The target is a bacterial ferredoxin.

Target sequence: MKKTRIKKDACIACGLCTALASDVFSFDDDGLAYNHLGDDTEIPEEYWDSVVESAESCPTDAIETTEE

Starting binder sequence: SEPLEKLYRLADLFPEAFDKALEKLDSEEEMEDLMEMLIGNFDNAARIAFKRMGIELSEEELEELTEEGSEYLEREMEEIFRRHLAKLRARKNS

Predicted complex (target, then binder):
């Protein structure tokens, strides 16, 4: 089961992940990135590559990915 | 560490992230949209960084403190954009 979440204490709000994986990541009310599908929700397979690319590109490594 | 040092480190991270992201884009419009979005987000990113240090700023205070960092960020981002755009145009003309 593929999941992702943003470590908000590491996020610098640059917006990169919301551009690369816009179907998954959005900005919260504080301007930080978050997974708008839900941290405990399975990520559709068609979006997973963009989630991984976002995690690899994140300048502060704020994006966690889990495959169980 | 010193708030200004954290701010200038933040201003370096945006160009680094932009450079990496542009490797994955092959559309001038997407590259422009990403650049504008990142530049537009810098003040908010700075506000969050200061808030994490316990410093709450008005909009005017934020603009004043981020002015130099924003100018540096914009110059670096424009240079990176031009370099990647030249590569894109060379591919289209070959």
């Amino acid at each position: 089961m593929k999941k992702t979440r943003i470590k908000k204490d590491a996020c610098i709000a640059c917006g990169l992940c919301t551009a690369l994986a816009s179907d998954v990541f959005s900005f919260d009310d504080d301007g930080l990135a978050y997974n708008h599908l839900g941290d405990d929700t399975e990520i559709p397979e068609e979006y997973w590559d963009s989630v991984v690319e976002s995690a690899e590109s994140c300048p502060t490594d704020a994006i966690e990915t889990t495959e169980e | 560490s010193e708030p200004l040092e954290k701010l200038y480190r933040l201003a370096d991270l945006f160009p680094e992230a932009f450079d990496k992201a542009l490797e994955k884009l092959d559309s001038e419009e997407e590259m422009e949209d990403l650049m504008e979005m990142l530049i537009g987000n810098f003040d908010n990113a700075a506000r969050i960084a200061f808030k994490r240090m316990g410093i709450e700023l008005s909009e005017e205070e934020l603009e004043e403190l981020t002015e130099e960092g924003s100018e540096y960020l914009e110059r670096e981002m424009e240079e990176i954009f031009r370099r990647h755009l030249a590569k894109l145009r060379a591919r289209k003309n070959s």

Every structure and every effect on binding described here comes from computation, and none from measurement.

## Mutant 1

The modeled complex suggests that lysine in place of the binder's Ala17, with tyrosine in place of Leu38, loosens binding. In the starting design, which remains the parent sequence, Ala17 rests on target Pro59 and Leu38 on target Cys14. The mutant has no reliable pose. Both new side chains are larger and more polar, and either may fit poorly against these nonpolar surfaces.

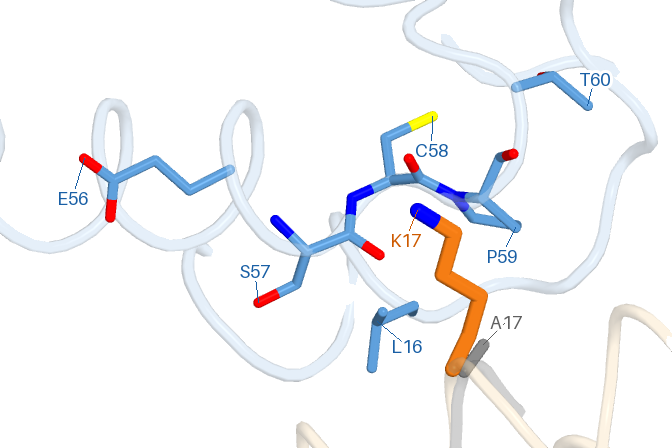
Lysine at 17, laid onto the earlier pose near target Ser57 and Pro59, with the old side chain gray, the new one orange and target residues blue. The close-ups each come from a single predicted structure, whose polar contacts are dashed; a bond that most other predictions lack is treated as absent in the text.

## Mutant 2

With lysine in place of Ala45, predicted affinity goes down. This alanine in the binder's second helix only grazes target Ile12 and Ala13, and the mutant cannot be placed with confidence. A long, charged side chain probably finds too little room there.

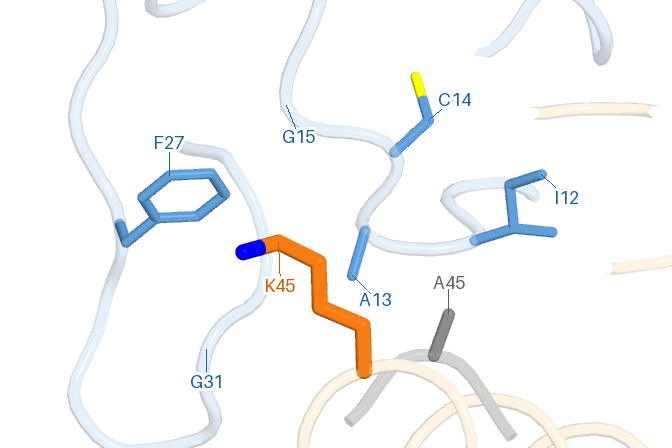
Lysine at 45, with target Ile12 and Ala13.

## Mutant 3

Methionine in place of Leu38, with arginine in place of Glu78, is predicted to bring a gain in affinity. Methionine keeps the contact with target Cys14, and its flexible, unbranched chain may settle there more easily. Position 78, in the third helix, stays off the target, while binder Lys24 loses its hydrogen bond to target Ser57. Neither swap can be credited alone, and both enter the parent sequence.

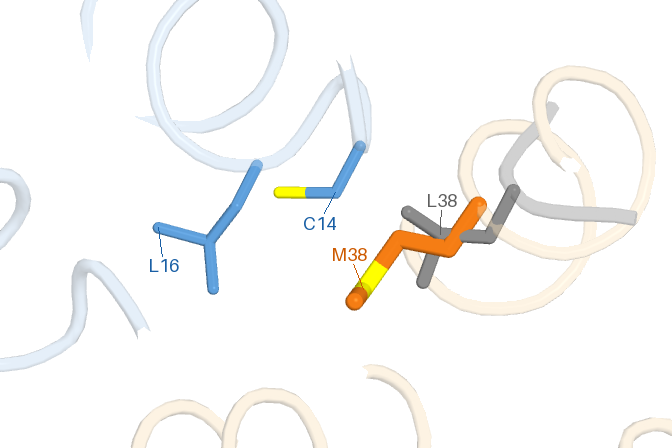
Methionine at 38, with target Cys14 and Leu16.

## Mutant 4

With tyrosine in place of Phe14, the binder's computed affinity rises. Phenylalanine in the first helix lies against target Ile12 and Cys14, whereas tyrosine keeps only Cys14. Binder Asn41 also gives up its packing on target Cys14 and moves its hydrogen bond from that residue's backbone to the backbone of Ala13. The added hydroxyl may favor a small rearrangement along this target loop, though it has no evident partner. The swap is carried forward.

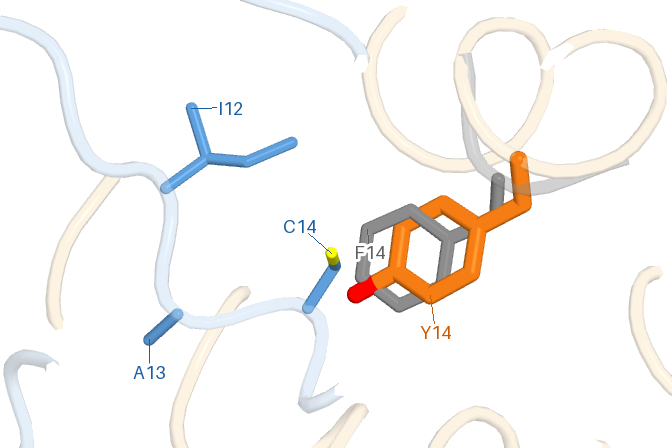
Tyrosine at 14, with target Ile12, Ala13 and Cys14.

## Mutant 5

Glutamate in place of Leu13, with lysine in place of Arg52, leaves predicted affinity far below that of the parent sequence. Leu13 normally packs against target Ile12, and Arg52 hydrogen-bonds to the backbone of target Lys8 and Cys11. No dependable pose emerges. Glutamate brings charge to a hydrophobic contact, and lysine lacks the broad guanidinium group that can bridge backbone carbonyls, so either could be responsible.

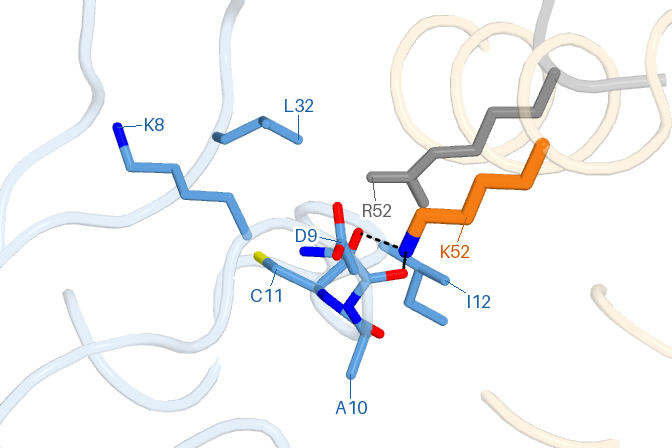
Lysine at 52, with target Lys8 and Cys11.

## Mutant 6

Leucine in place of Phe18, histidine in place of Ala49 and leucine in place of Lys92 together make the binder much more potent in the prediction. None of these positions holds a steady contact with the target before or after, so the contacts do not explain the gain. All three swaps join the parent sequence.

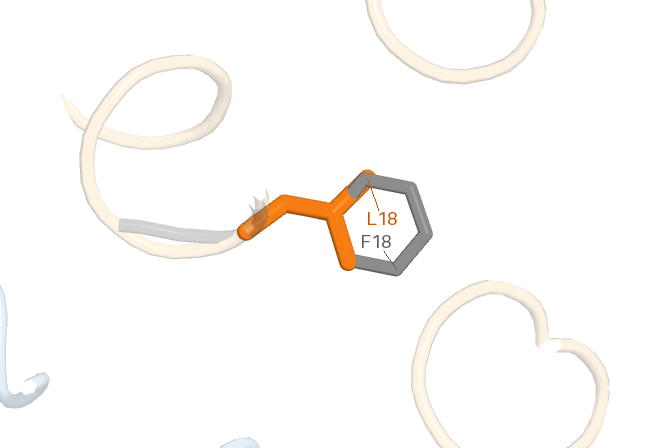
Leucine at 18, with no target residue close enough to draw.

## Mutant 7

The modeled complex suggests that alanine in place of Lys24, methionine in place of Leu34 and alanine in place of Met38 greatly loosen binding. In the parent sequence, Lys24 packs on target Glu53 and forms a salt bridge with Glu56. Binder Leu34 covers target Leu16 and Leu20, and Met38 covers target Cys14 and Leu16. The mutant yields no trustworthy pose. Removing a charge pair while reshaping a hydrophobic patch could account for this, but the effects cannot be separated.

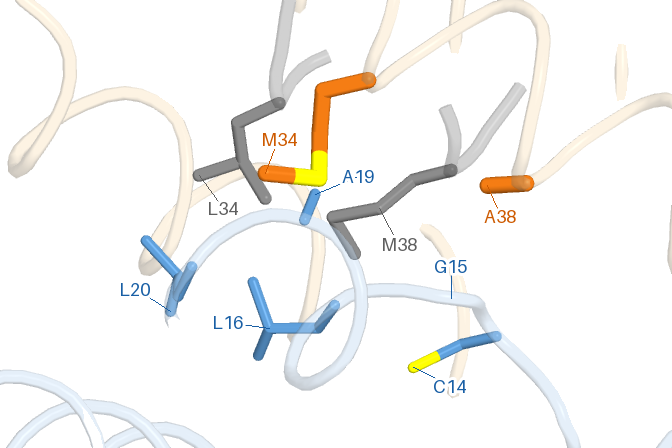
Methionine at 34 and alanine at 38, with target Cys14, Leu16 and Leu20.

## Mutant 8

Predicted affinity goes down with arginine in place of Lys20. Like the lysine, arginine lies against target Ser57, and it adds hydrogen bonds to the backbone of target Glu56, Ser57 and Cys58. These new contacts do not explain the loss. Possibly the cost of immobilizing and desolvating the arginine outweighs what the bonds return.

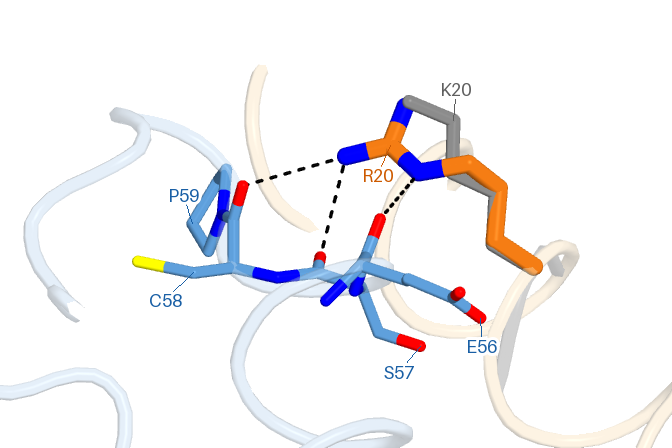
Arginine at 20, with target Glu56, Ser57 and Cys58.

## Mutant 9

Aspartate in place of Leu13, with isoleucine in place of Lys24, probably brings a large loss in computed affinity. The pose becomes uncertain. Aspartate is ill suited to replace leucine against target Ile12, and isoleucine cannot form the lysine's salt bridge with target Glu56. Each position has now appeared in another mutant that fares badly, though never alone.

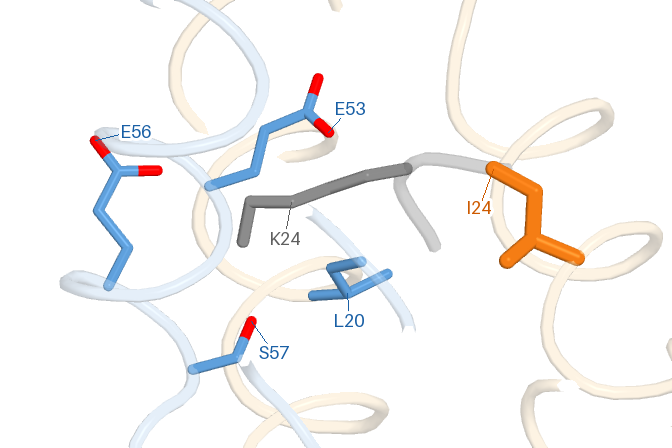
Isoleucine at 24, laid onto the earlier pose near target Glu53 and Glu56.

## Mutant 10

With isoleucine in place of Leu10 and asparagine in place of Leu13, modeled affinity falls steeply. Both leucines pack against target Ile12 in the parent sequence, and the mutant has no well-defined pose. Asparagine is neutral, which suggests that lost hydrophobic packing, and not just added charge, may be what the swaps at 13 share. The altered branching at 10 could also contribute.

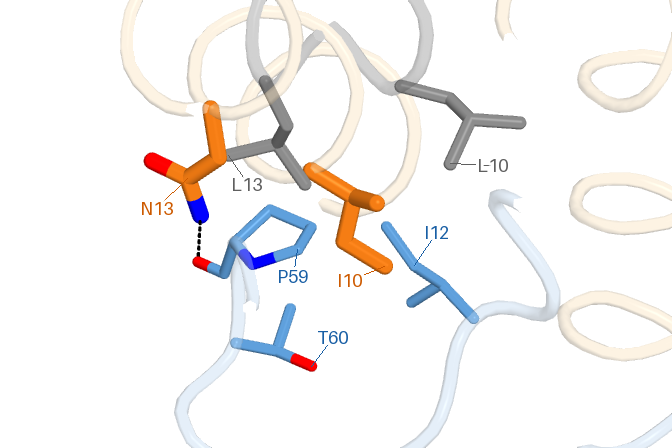
Isoleucine at 10 and asparagine at 13, with target Ile12 and Pro59.

## Mutant 11

With methionine in place of Glu2 and asparagine in place of His84, predicted affinity improves over the parent sequence. The positions lie in the first and third helices and make no lasting contact with the target in either design, leaving the gain unexplained. Both swaps are kept.

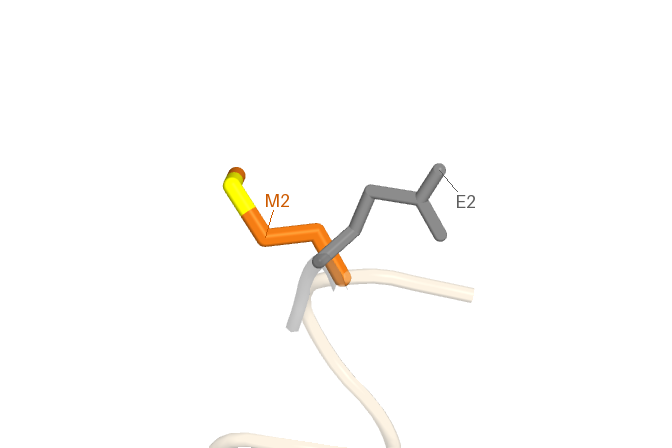
Methionine at 2, with no target residue within drawing range.

## Mutant 12

Asparagine in place of Leu25, with alanine in place of Ile48, is predicted to render the binder far less potent. The loop residue Leu25 packs on target Leu20, a contact that asparagine drops. Ile48 sits against target Gly31 and Leu32, whereas alanine only brushes target Ala13 and Leu32. Binder Leu34 also leaves target Leu20, and Met38 leaves target Cys14. A new salt bridge from binder Lys51 to target Asp30 apparently cannot offset so much lost nonpolar packing.

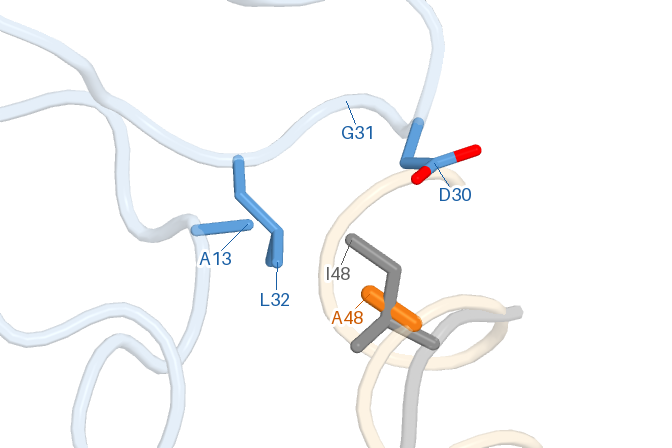
Alanine at 48, with target Ala13, Gly31 and Leu32.

## Mutant 13

The modeled complex suggests that arginine in place of Lys20, lysine in place of Glu30 and arginine in place of Glu32 loosen binding sharply. Arg20 again packs on target Ser57 and bonds to the backbone from Glu56 to Cys58. Binder positions 30 and 32, in the second helix, have no steady target contact. Arg20 is already unfavorable alone, and the charge reversals may deepen the loss, but the contacts do not show how.

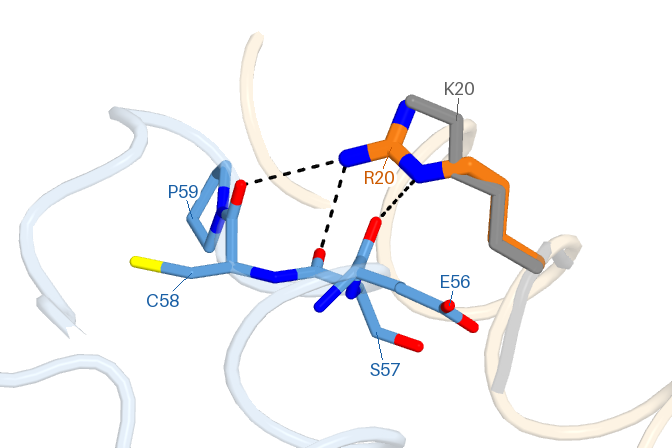
Arginine at 20, with target Glu56 through Pro59.

## Mutant 14

With methionine in place of Leu25 and glutamine in place of Ser94, predicted affinity stays about the same. Methionine touches target Leu20 more lightly than leucine does, and the binder's terminal position 94 remains clear of the target. Position 25 thus seems to tolerate another nonpolar residue. The parent sequence is unchanged.

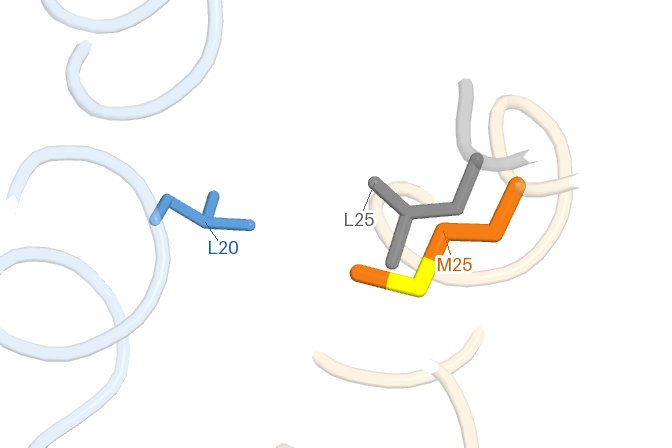
Methionine at 25, with target Leu20.

## Mutant 15

Leucine in place of the binder's Glu16 is expected to cause a large loss in affinity. Neither side chain has a steady target contact, so the interface offers no direct explanation. The glutamate may help stabilize or position the first helix.

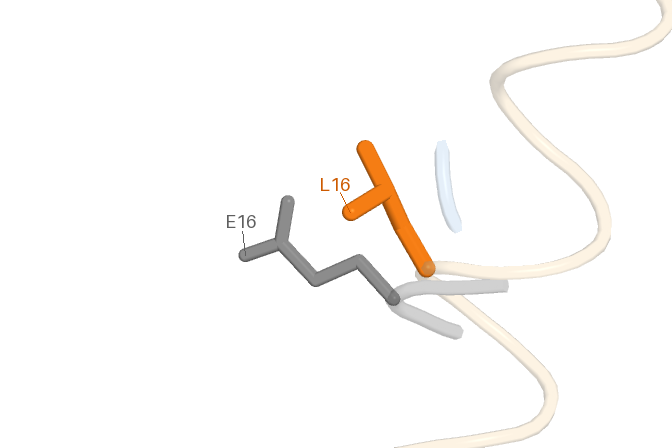
Leucine at binder position 16, with no target residue near enough to show.

## Mutant 16

With arginine in place of Lys20, glycine in place of Ala45 and serine in place of Ala46, computed affinity falls a long way. Arg20 stays on target Ser57 and bonds to its backbone and that of Glu56. Gly45, like alanine, skims target Ile12 and Ala13, and position 46 remains off the target.

Binder Tyr14 gains packing on target Ile12, but Lys24 loses its salt bridge to target Glu56, and binder Leu34 and Met37 part from target Leu20 and Ala19, respectively. Glycine and serine favor helices less than alanine does, so a less stable second helix may add to the cost of Arg20.

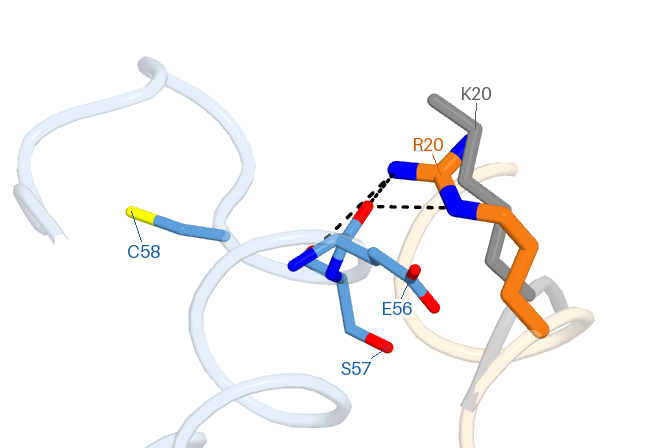
Arginine at 20, with target Glu56, Ser57 and Cys58 alongside.

## Mutant 17

With lysine in place of Glu30, predicted affinity is essentially retained, and the parent sequence stands. The position has no steady target contact with either charge. This points to Arg20, Arg32 or the combination of swaps as the source of the loss in mutant 13.

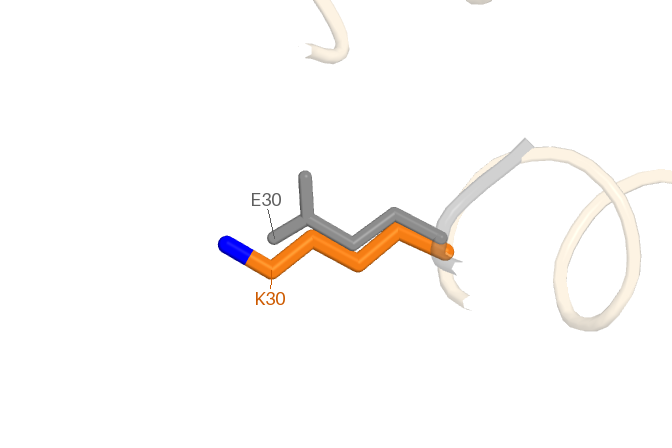
Lysine at 30, with no target residue close enough to include.

## Mutant 18

Isoleucine in place of Ala17, with arginine in place of Lys20, renders the binder much less potent in the model. The parent's contacts, Ala17 on target Pro59 and Lys20 on target Ser57, give way to an uncertain pose. Other Arg20 mutants keep a pose, so crowding by isoleucine is a plausible cause, consistent with mutant 1, which also enlarges position 17.

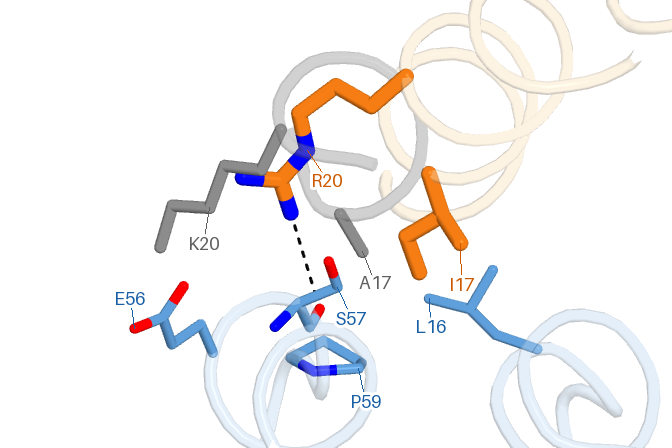
Isoleucine at 17 and arginine at 20, with target Glu56, Ser57 and Pro59.

## What the predictions favor

The best design is mutant 11, which has a confidently modeled interface and is predicted to bind far better than the start. It carries Met2, Tyr14, Leu18, Met38, His49, Arg78, Asn84 and Leu92, of which only Tyr14 and Met38 steadily touch the target.

Final binder sequence: SMPLEKLYRLADLYPEALDKALEKLDSEEEMEDLMEMMIGNFDNAARIHFKRMGIELSEEELEELTEEGSEYLEREMREIFRRNLAKLRARLNS

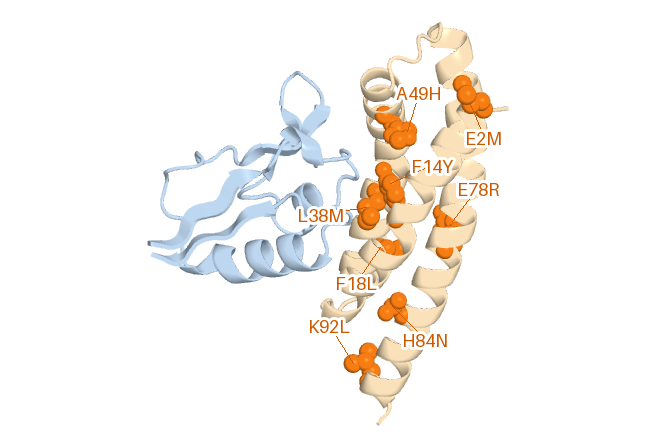
The final complex, with the target pale blue, the binder pale orange and side chains that differ from the start as orange spheres.

The predictions favor a largely nonpolar face on the binder's first two helices. Leucines at 10 and 13 cover target Ile12, and tyrosine at 14 meets target Cys14. Binder Leu25, Leu34, Met37 and Met38 cover the target stretch from Cys14 to Leu20, while Ile48 supplies bulk against target Gly31 and Leu32. Alanine appears to suit the close approaches at 17, against target Pro59, and at 45.

Polar side chains complete the interface. Binder Lys20 rests on target Ser57, and Lys24 pairs with target Glu56. Binder Asn41 and Asn44 bond to the backbone of target Ala13 and Gly31, respectively, and Arg52 to that of target Lys8 and Cys11.

The predictions disfavor lysine at 45, arginine at 20 despite its extra hydrogen bonds, and leucine for binder Glu16, each tested alone. Evidence from combined swaps also argues against polar residues at 13, larger ones at 17, removing the charge at 24 and trimming the nonpolar side chains at 38 and 48.